# A minibinder interface with a thiopeptide biosynthesis protein

The target is a thiopeptide-type bacteriocin biosynthesis domain-containing protein from Actinomycetes, possibly one domain of a longer chain. Its site spans strands, loops and neighbouring helices.

Target sequence: MDWWYVRAYPGHPDLMDPATRVLVPWLAGLAAEESAPKWFFTRYWDMTGHHLRLRIQCSEEGADRIHGRLPELVALMDSLGRPVVTERLVPGSVPQGLPAGRRVRCCLYAPELAKYGGIRGVSRAEELFTASSSWYSEDDLAALDPLRERAALAVTYMDSLVRAALPAEHRQEFWAAHRRQWGRQLRTAVPGRDELRALLTRRAADVNTGTTVPERLRRGVEEHVDHVVLTLNRAAADGNPVDRQVLLLHYLHMDLNRWGFVPAEESLLGIVAAARRHSN

Starting minibinder, 93 residues: MLVEEAIELLREIRESDKWEKKYAEIIDEIIEHLKEVDIEDSEDLYEMLREAKEFLKKAKNKREKEIIVRTLVYQVSGGGGELYERLREIMER

A model of the two together, with the target as the first chain:
Amino acid sequence: MDWWYVRAYPGHPDLMDPATRVLVPWLAGLAAEESAPKWFFTRYWDMTGHHLRLRIQCSEEGADRIHGRLPELVALMDSLGRPVVTERLVPGSVPQGLPAGRRVRCCLYAPELAKYGGIRGVSRAEELFTASSSWYSEDDLAALDPLRERAALAVTYMDSLVRAALPAEHRQEFWAAHRRQWGRQLRTAVPGRDELRALLTRRAADVNTGTTVPERLRRGVEEHVDHVVLTLNRAAADGNPVDRQVLLLHYLHMDLNRWGFVPAEESLLGIVAAARRHSN
Amino acid sequence: MLVEEAIELLREIRESDKWEKKYAEIIDEIIEHLKEVDIEDSEDLYEMLREAKEFLKKAKNKREKEIIVRTLVYQVSGGGGELYERLREIMER
Repeated sequence: MDWWYVRAYPGHPDLMDPATRVLVPWLAGLAAEESAPKWFFTRYWDMTGHHLRLRIQCSEEGADRIHGRLPELVALMDSLGRPVVTERLVPGSVPQGLPAGRRVRCCLYAPELAKYGGIRGVSRAEELFTASSSWYSEDDLAALDPLRERAALAVTYMDSLVRAALPAEHRQEFWAAHRRQWGRQLRTAVPGRDELRALLTRRAADVNTGTTVPERLRRGVEEHVDHVVLTLNRAAADGNPVDRQVLLLHYLHMDLNRWGFVPAEESLLGIVAAARRHSN
Repeated sequence: MLVEEAIELLREIRESDKWEKKYAEIIDEIIEHLKEVDIEDSEDLYEMLREAKEFLKKAKNKREKEIIVRTLVYQVSGGGGELYERLREIMER
């Protein structure tokens, strides 16, 4: 099995959500046509700019067929229109780079073996990334307002996931590790202590004063939490050398990445989710 | 792709300009980090550094060169964790 992998650069960070809305269903459709066992997307940023990394597991012949569909990808990219500025959970947190244009690059996939615990660990992660990408598209998470709706869903997901994945006595340590992992990004974006406290208070209130997460989205959370827990259990059964809490940290990060939260925003969301720890 | 080839690219980047002290220290810290870790890695790391070097050749001024180094800090560290902490600390001196 081989991989078809491209980087699609919309040309502006505010075009990333619109790009996911058209490109991710297109990617899922191609994967279905090829009966691909795995496909997924991630968001990232490099010297060329913000981009979507689009991946389908396929044969060499399948990759050639998919590559023949690149004009469709280009047409979808051309359809994006002008960027519309949206308010971020953490203002000023989106990475800034050199000006870059819209483009597509063909790439070779190099999986993160150390991060996920070797060939078997990467294979498990890729299964989860496929489920996560399907969830994002099928529930149209890109259409959720990032400031309230998507953030509320994220906090609900993070809280539910950690409760399901870790025994109560390990949860405080996990949240501490999560803060150590991403908290510098948040403090860099909001360097004043009083300003940071005010932002956290406001964003927690925004998440908590909205309506409850809609039932269909709560079911999506429950289903995906089950996927992650199953994946963690399978990794343990495989003898994966990476600790459960570290795998959970990486799996969670990749879900919030797909949802469009940058690391500073993930840190903020983690702090909010940790504070929702019930006194049970 | 060998860690030693990545280190050599970083040395070339280090020598390609008269870096302000903190940016020189950042590049040196990335080199020392790569010497210490067991990286199973990373065609992505090598491609990342090659791209950085090519952008530096085309950079119009010092500000653009500094943006390239900041981008590299983010890319090499993944934007978080212990390496990111150390590099940000140097950058913010």

Binder helices 3 and 4 meet the target loops carrying M47 and L98, while helix 5 and the loop before it face the target helix bearing Q181, R184 and Q185. All structures and changes in binding described here are computed, and none is measured. Each mutant is made from the template, meaning the best design so far, and compared with it.

## The glycine loop and its flanking helices

A52L/G79T/E92Q is predicted to be strongly deleterious. In the template, binder A52 grazes target M47, the backbone of binder G79 hydrogen-bonds to target Q185, and binder E92 pairs with target R184 and hydrogen-bonds to target T188. The mutant cannot be placed reliably on the target. Crowding, loop strain and loss of charge are all possible causes.

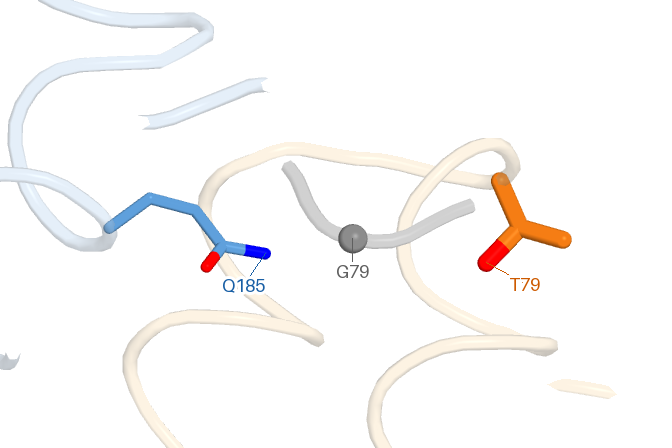
Binder G79T near target Q185, overlaid on the template's pose, with the old side chain gray, the new one orange and the target blue. Here and below, any dashes link polar atoms that lie close in one sampled model; some don't hold up in repeat predictions, and the text doesn't count them.

With I67V/L72R/G81A, computed binding goes down sharply. On helix 4, binder I67 rests against target G97 and L98, and binder L72 against target M47. Binder G81 shares a backbone hydrogen bond with target Q181. No dependable bound model emerges. A charge beside the methionine may be costly, although the other substitutions could also matter.

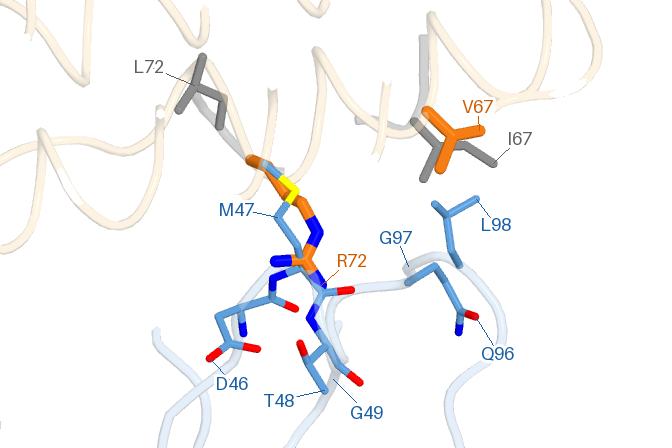
Binder L72R and I67V, overlaid on the template's pose, near target M47, G97 and L98.

Q75M/G80S/E92R is predicted to destabilize the complex severely. Binder Q75 originally lies against target D46, and binder G80 only brushes target Q181 and W182. The mutant's position is uncertain, but arginine at binder position 92 would replace a salt bridge to target R184 with a like charge, one plausible contributor.

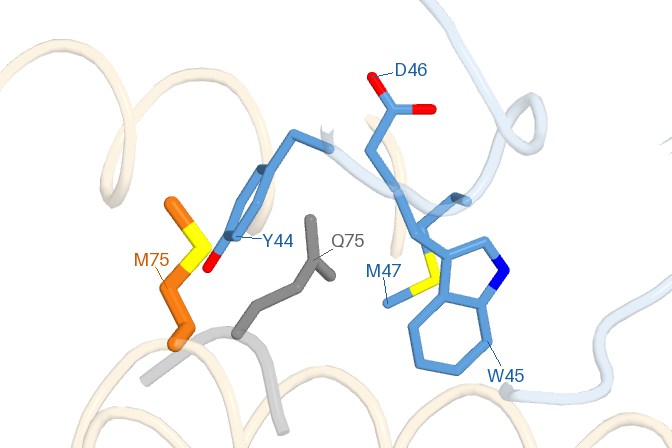
Binder Q75M, overlaid on the template's pose, with target Y44, W45, D46 and M47.

Predicted affinity decreases steeply for I67A/G81D. Alanine removes most of the side chain that meets target G97 and L98, and aspartate adds charge and restricts the backbone where the binder loop bonds to target Q181. Without a trustworthy bound structure or the single mutants, the effects cannot be separated.

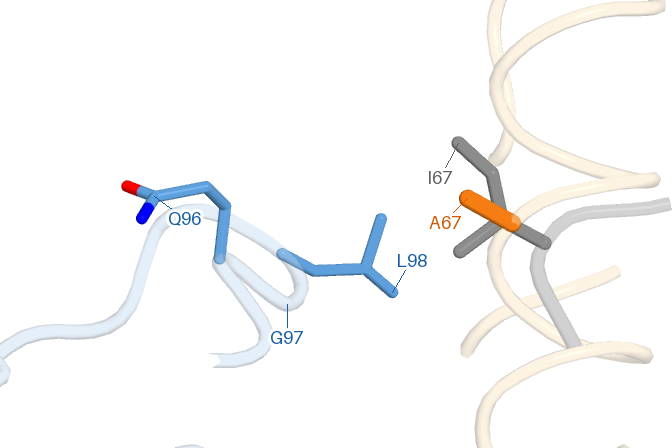
Binder I67A beside target Q96, G97 and L98.

## Around target M47

E51K/E85D is predicted to be highly deleterious. Binder E51, on helix 3, touches target M47, hydrogen-bonds to target T48 and pairs with target R105, while binder E85 pairs with target R184 and R187. The mutant has no well-defined placement. Lysine might suit the nearby target D46, but it would probably repel target R105; the share due to E85D is unknown.

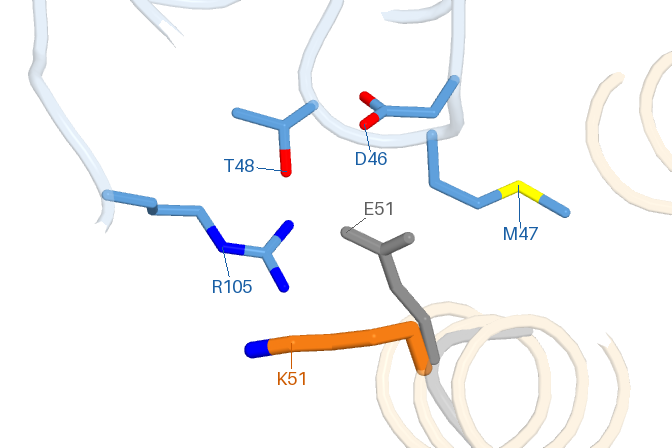
Binder E51K, overlaid on the template's pose, among target D46, M47, T48 and R105.

For F55L alone, computed binding goes down by a large margin. Binder F55, on helix 3, contacts both target M47 and L98, and the mutant yields no reliable complex. In this background, the smaller leucine may fill the space between them less well.

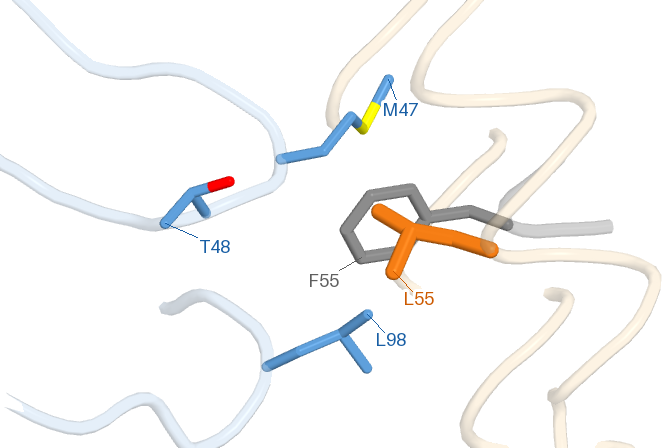
Binder F55L with target M47, T48 and L98.

L72M is predicted to be beneficial. Both side chains lie against target M47 from helix 4, so the contacts alone do not explain the gain. Methionine is unbranched and flexible, and may fit its partner more easily while staying nonpolar. This mutant becomes the template.

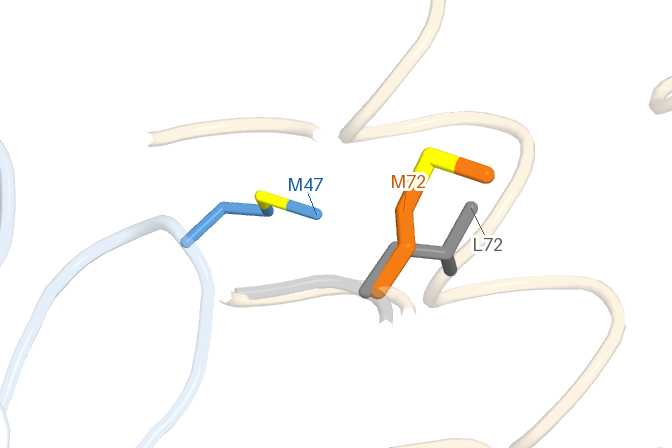
Binder L72M next to target M47.

## Helix 5 and target R184

G79L/R88E/E92L is predicted to destabilize the complex greatly. In the template, binder G79 bonds through its backbone to target Q185, and binder R88 and E92 meet target R184, by packing and by a salt bridge respectively. The mutant's binding mode is unresolved. Leucine cannot keep that salt bridge and may also strain the loop, but no substitution is isolated.

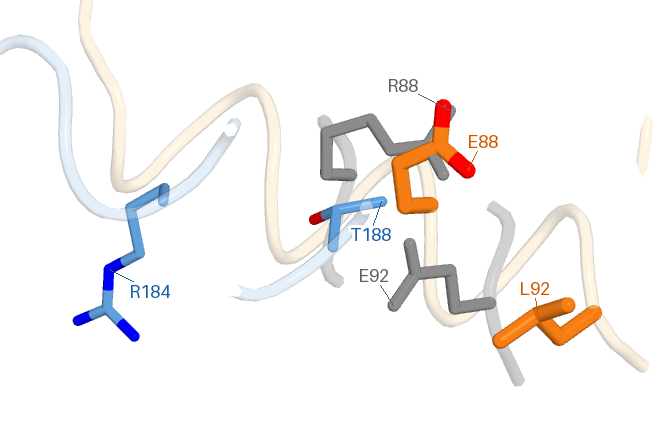
Binder R88E and E92L with target R184 and T188.

With E92Q alone, predicted affinity decreases sharply. Glutamine is about the size of glutamate but uncharged. It loses the salt bridge to target R184 and finds no lasting partner, which suggests that the negative charge is what matters. Farther away, binder A52 also loses its contact with target M47.

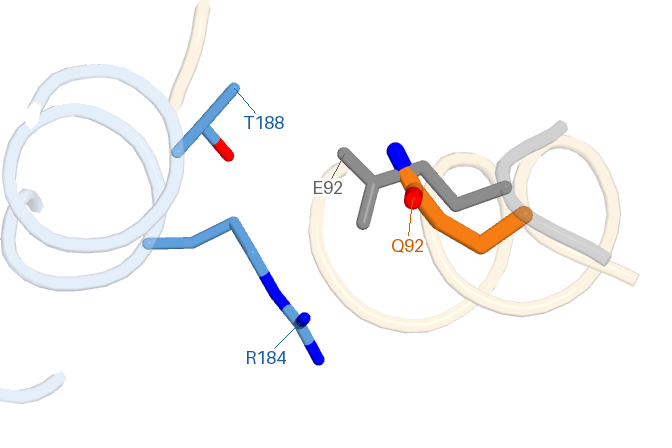
Binder E92Q near target R184 and T188.

## The rim of the M47 and L98 patch

E64V is predicted to be strongly deleterious. Valine on helix 4 still touches target L98, as glutamate does, but contacts change around it. Binder I68, T71 and Y74 lose target L98, W45 and P95 respectively, while binder E43 and M48 gain target L108 and M47. The binder may be settling differently, at the expense of helix 4.

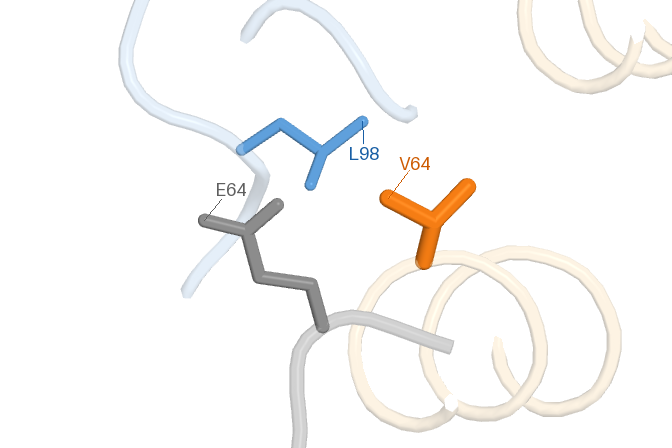
Binder E64V beside target L98.

Computed binding goes down steeply with A52E. The small binder alanine on helix 3 sits against target M47 in the template, and the mutant cannot be positioned with any certainty. Glutamate probably brings too much bulk or charge to this nonpolar contact.

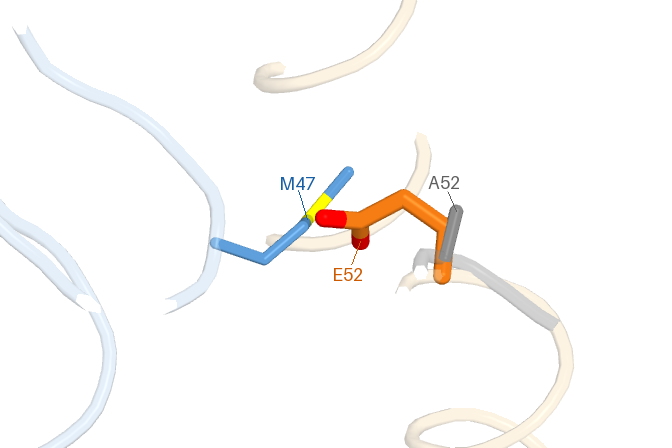
Binder A52E, overlaid on the template's pose, next to target M47.

## The R184 helix and the target loops

E85D/R88I is predicted to stabilize the complex. Binder D85 still touches target R184 but gives up glutamate's salt bridges to target R184 and R187. Binder I88 keeps the contact with target R184, and binder Q75 gains one with target Y44. Isoleucine may help by offering a nonpolar surface in place of a like charge, though neither substitution is tested alone. Both enter the template, and the tolerance of E85D here points to E51K as the likelier problem in the earlier pair.

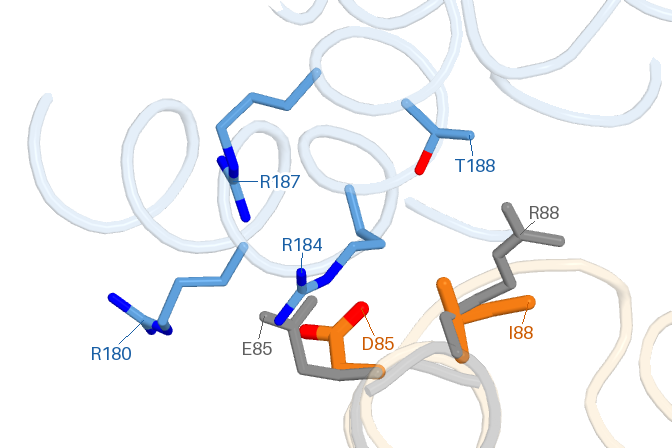
Binder E85D and R88I with target R180, R184, R187 and T188.

Predicted affinity increases with S42P/F55L/Y74L. Binder L74 keeps the tyrosine's contact with target W45 and adds target P95, while binder L55 still meets target M47 and L98. Binder position 42 has no persistent partner before or after, but proline may steady the start of helix 3: nearby, binder E40 gains contact with target E112 and hydrogen bonds to the backbone of target L113 and A114. Binder E51 is no longer close to the like charge of target D46, and binder Q75 loses target Y44.

All three substitutions are carried forward, with no separate credit. Given the large predicted loss for F55L alone in the starting design, its effect appears to depend on the surrounding sequence.

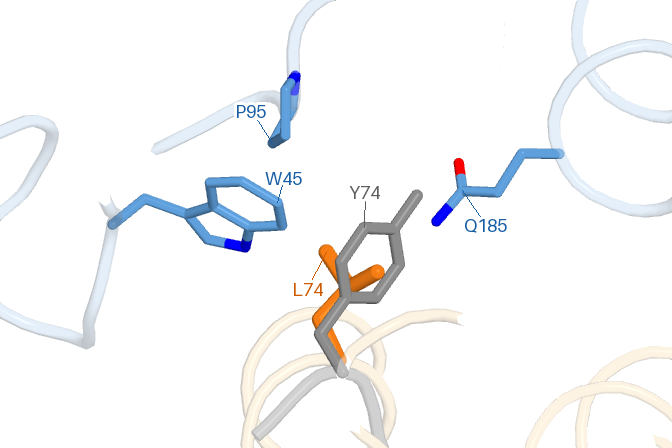
Binder Y74L with target W45, P95 and Q185.

D41E/E51M is predicted to be severely deleterious. Binder M51 lies against target M47 and T48 but cannot keep the salt bridge to target R105. Binder D41 rests on target A110, whereas E41 only skims target A110, P111 and L113. Binder E40 also loses its bond to target L113 and its packing against target A114. Both mutants that remove the acid at position 51 fare badly, which suggests a need for it, although each carries a second substitution.

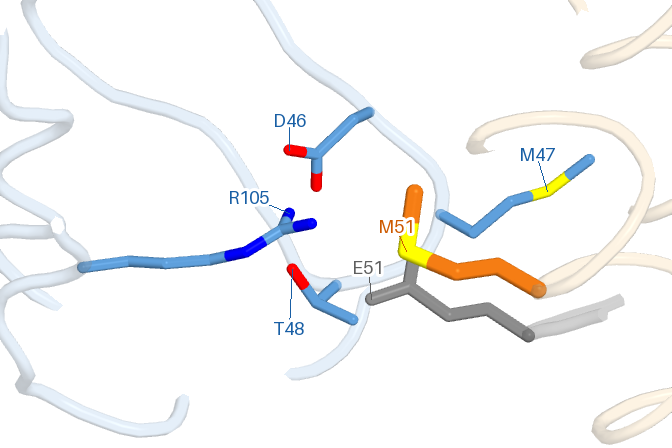
Binder E51M among target D46, M47, T48 and R105.

D85R is predicted to be neutral. Arginine keeps the contact with target R184 and reaches target R180, touching it and hydrogen-bonding to its backbone, but this brings two positive charges together. Binder I67 also loses target Q96. The gains and costs may cancel, and the template keeps D85.

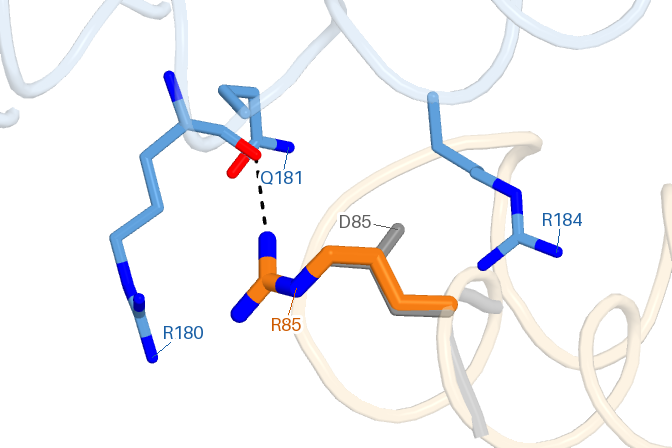
Binder D85R with target R180, Q181 and R184.

## The whole interface

The best design carries S42P/F55L/L72M/Y74L/E85D/R88I. Its predicted binding is far better than that of the starting design, and its interface is modelled with confidence.

Final sequence: MLVEEAIELLREIRESDKWEKKYAEIIDEIIEHLKEVDIEDPEDLYEMLREAKELLKKAKNKREKEIIVRTMVLQVSGGGGELYDRLIEIMER

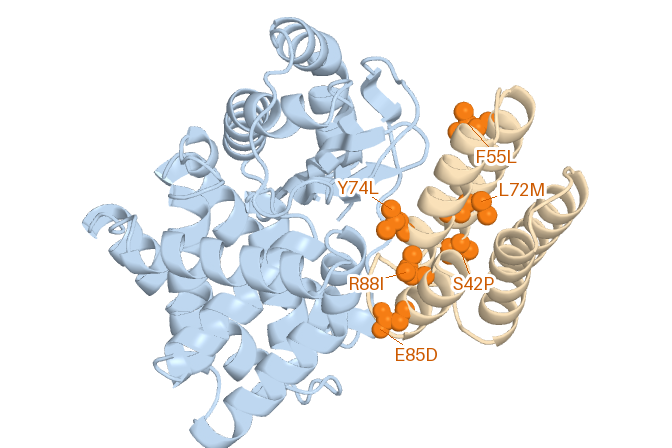
The final complex, with the target pale blue, the binder pale orange and the side chains that differ from the start as orange spheres.

The predictions favor a largely nonpolar surface around target M47 and L98, built from binder M48, A52, L55, I67, I68 and M72. They prefer methionine to leucine at 72, alanine to glutamate at 52, and glutamate to valine at the neighbouring position 64, so added hydrophobicity is not always rewarded. Binder L74, against target W45 and P95, and binder L55 are supported only in combination with P42.

Around this patch they favor acids facing the target's arginines: binder E92 for target R184, binder E51 for target R105 and binder D44 for target R7. The evidence is direct for E92 and suggestive for E51, while D44 is never varied. On helix 5, I88 with D85 is favored, and position 85 then accepts either charge.

The changes to avoid are removing the acid at binder position 92 or 51 and adding charge at 52 or, less certainly, 72. Binder G79 to G81, whose backbone bonds to target Q185 and Q181, are best left as glycines: every mutant altering them is predicted to bind far worse, though always alongside other substitutions.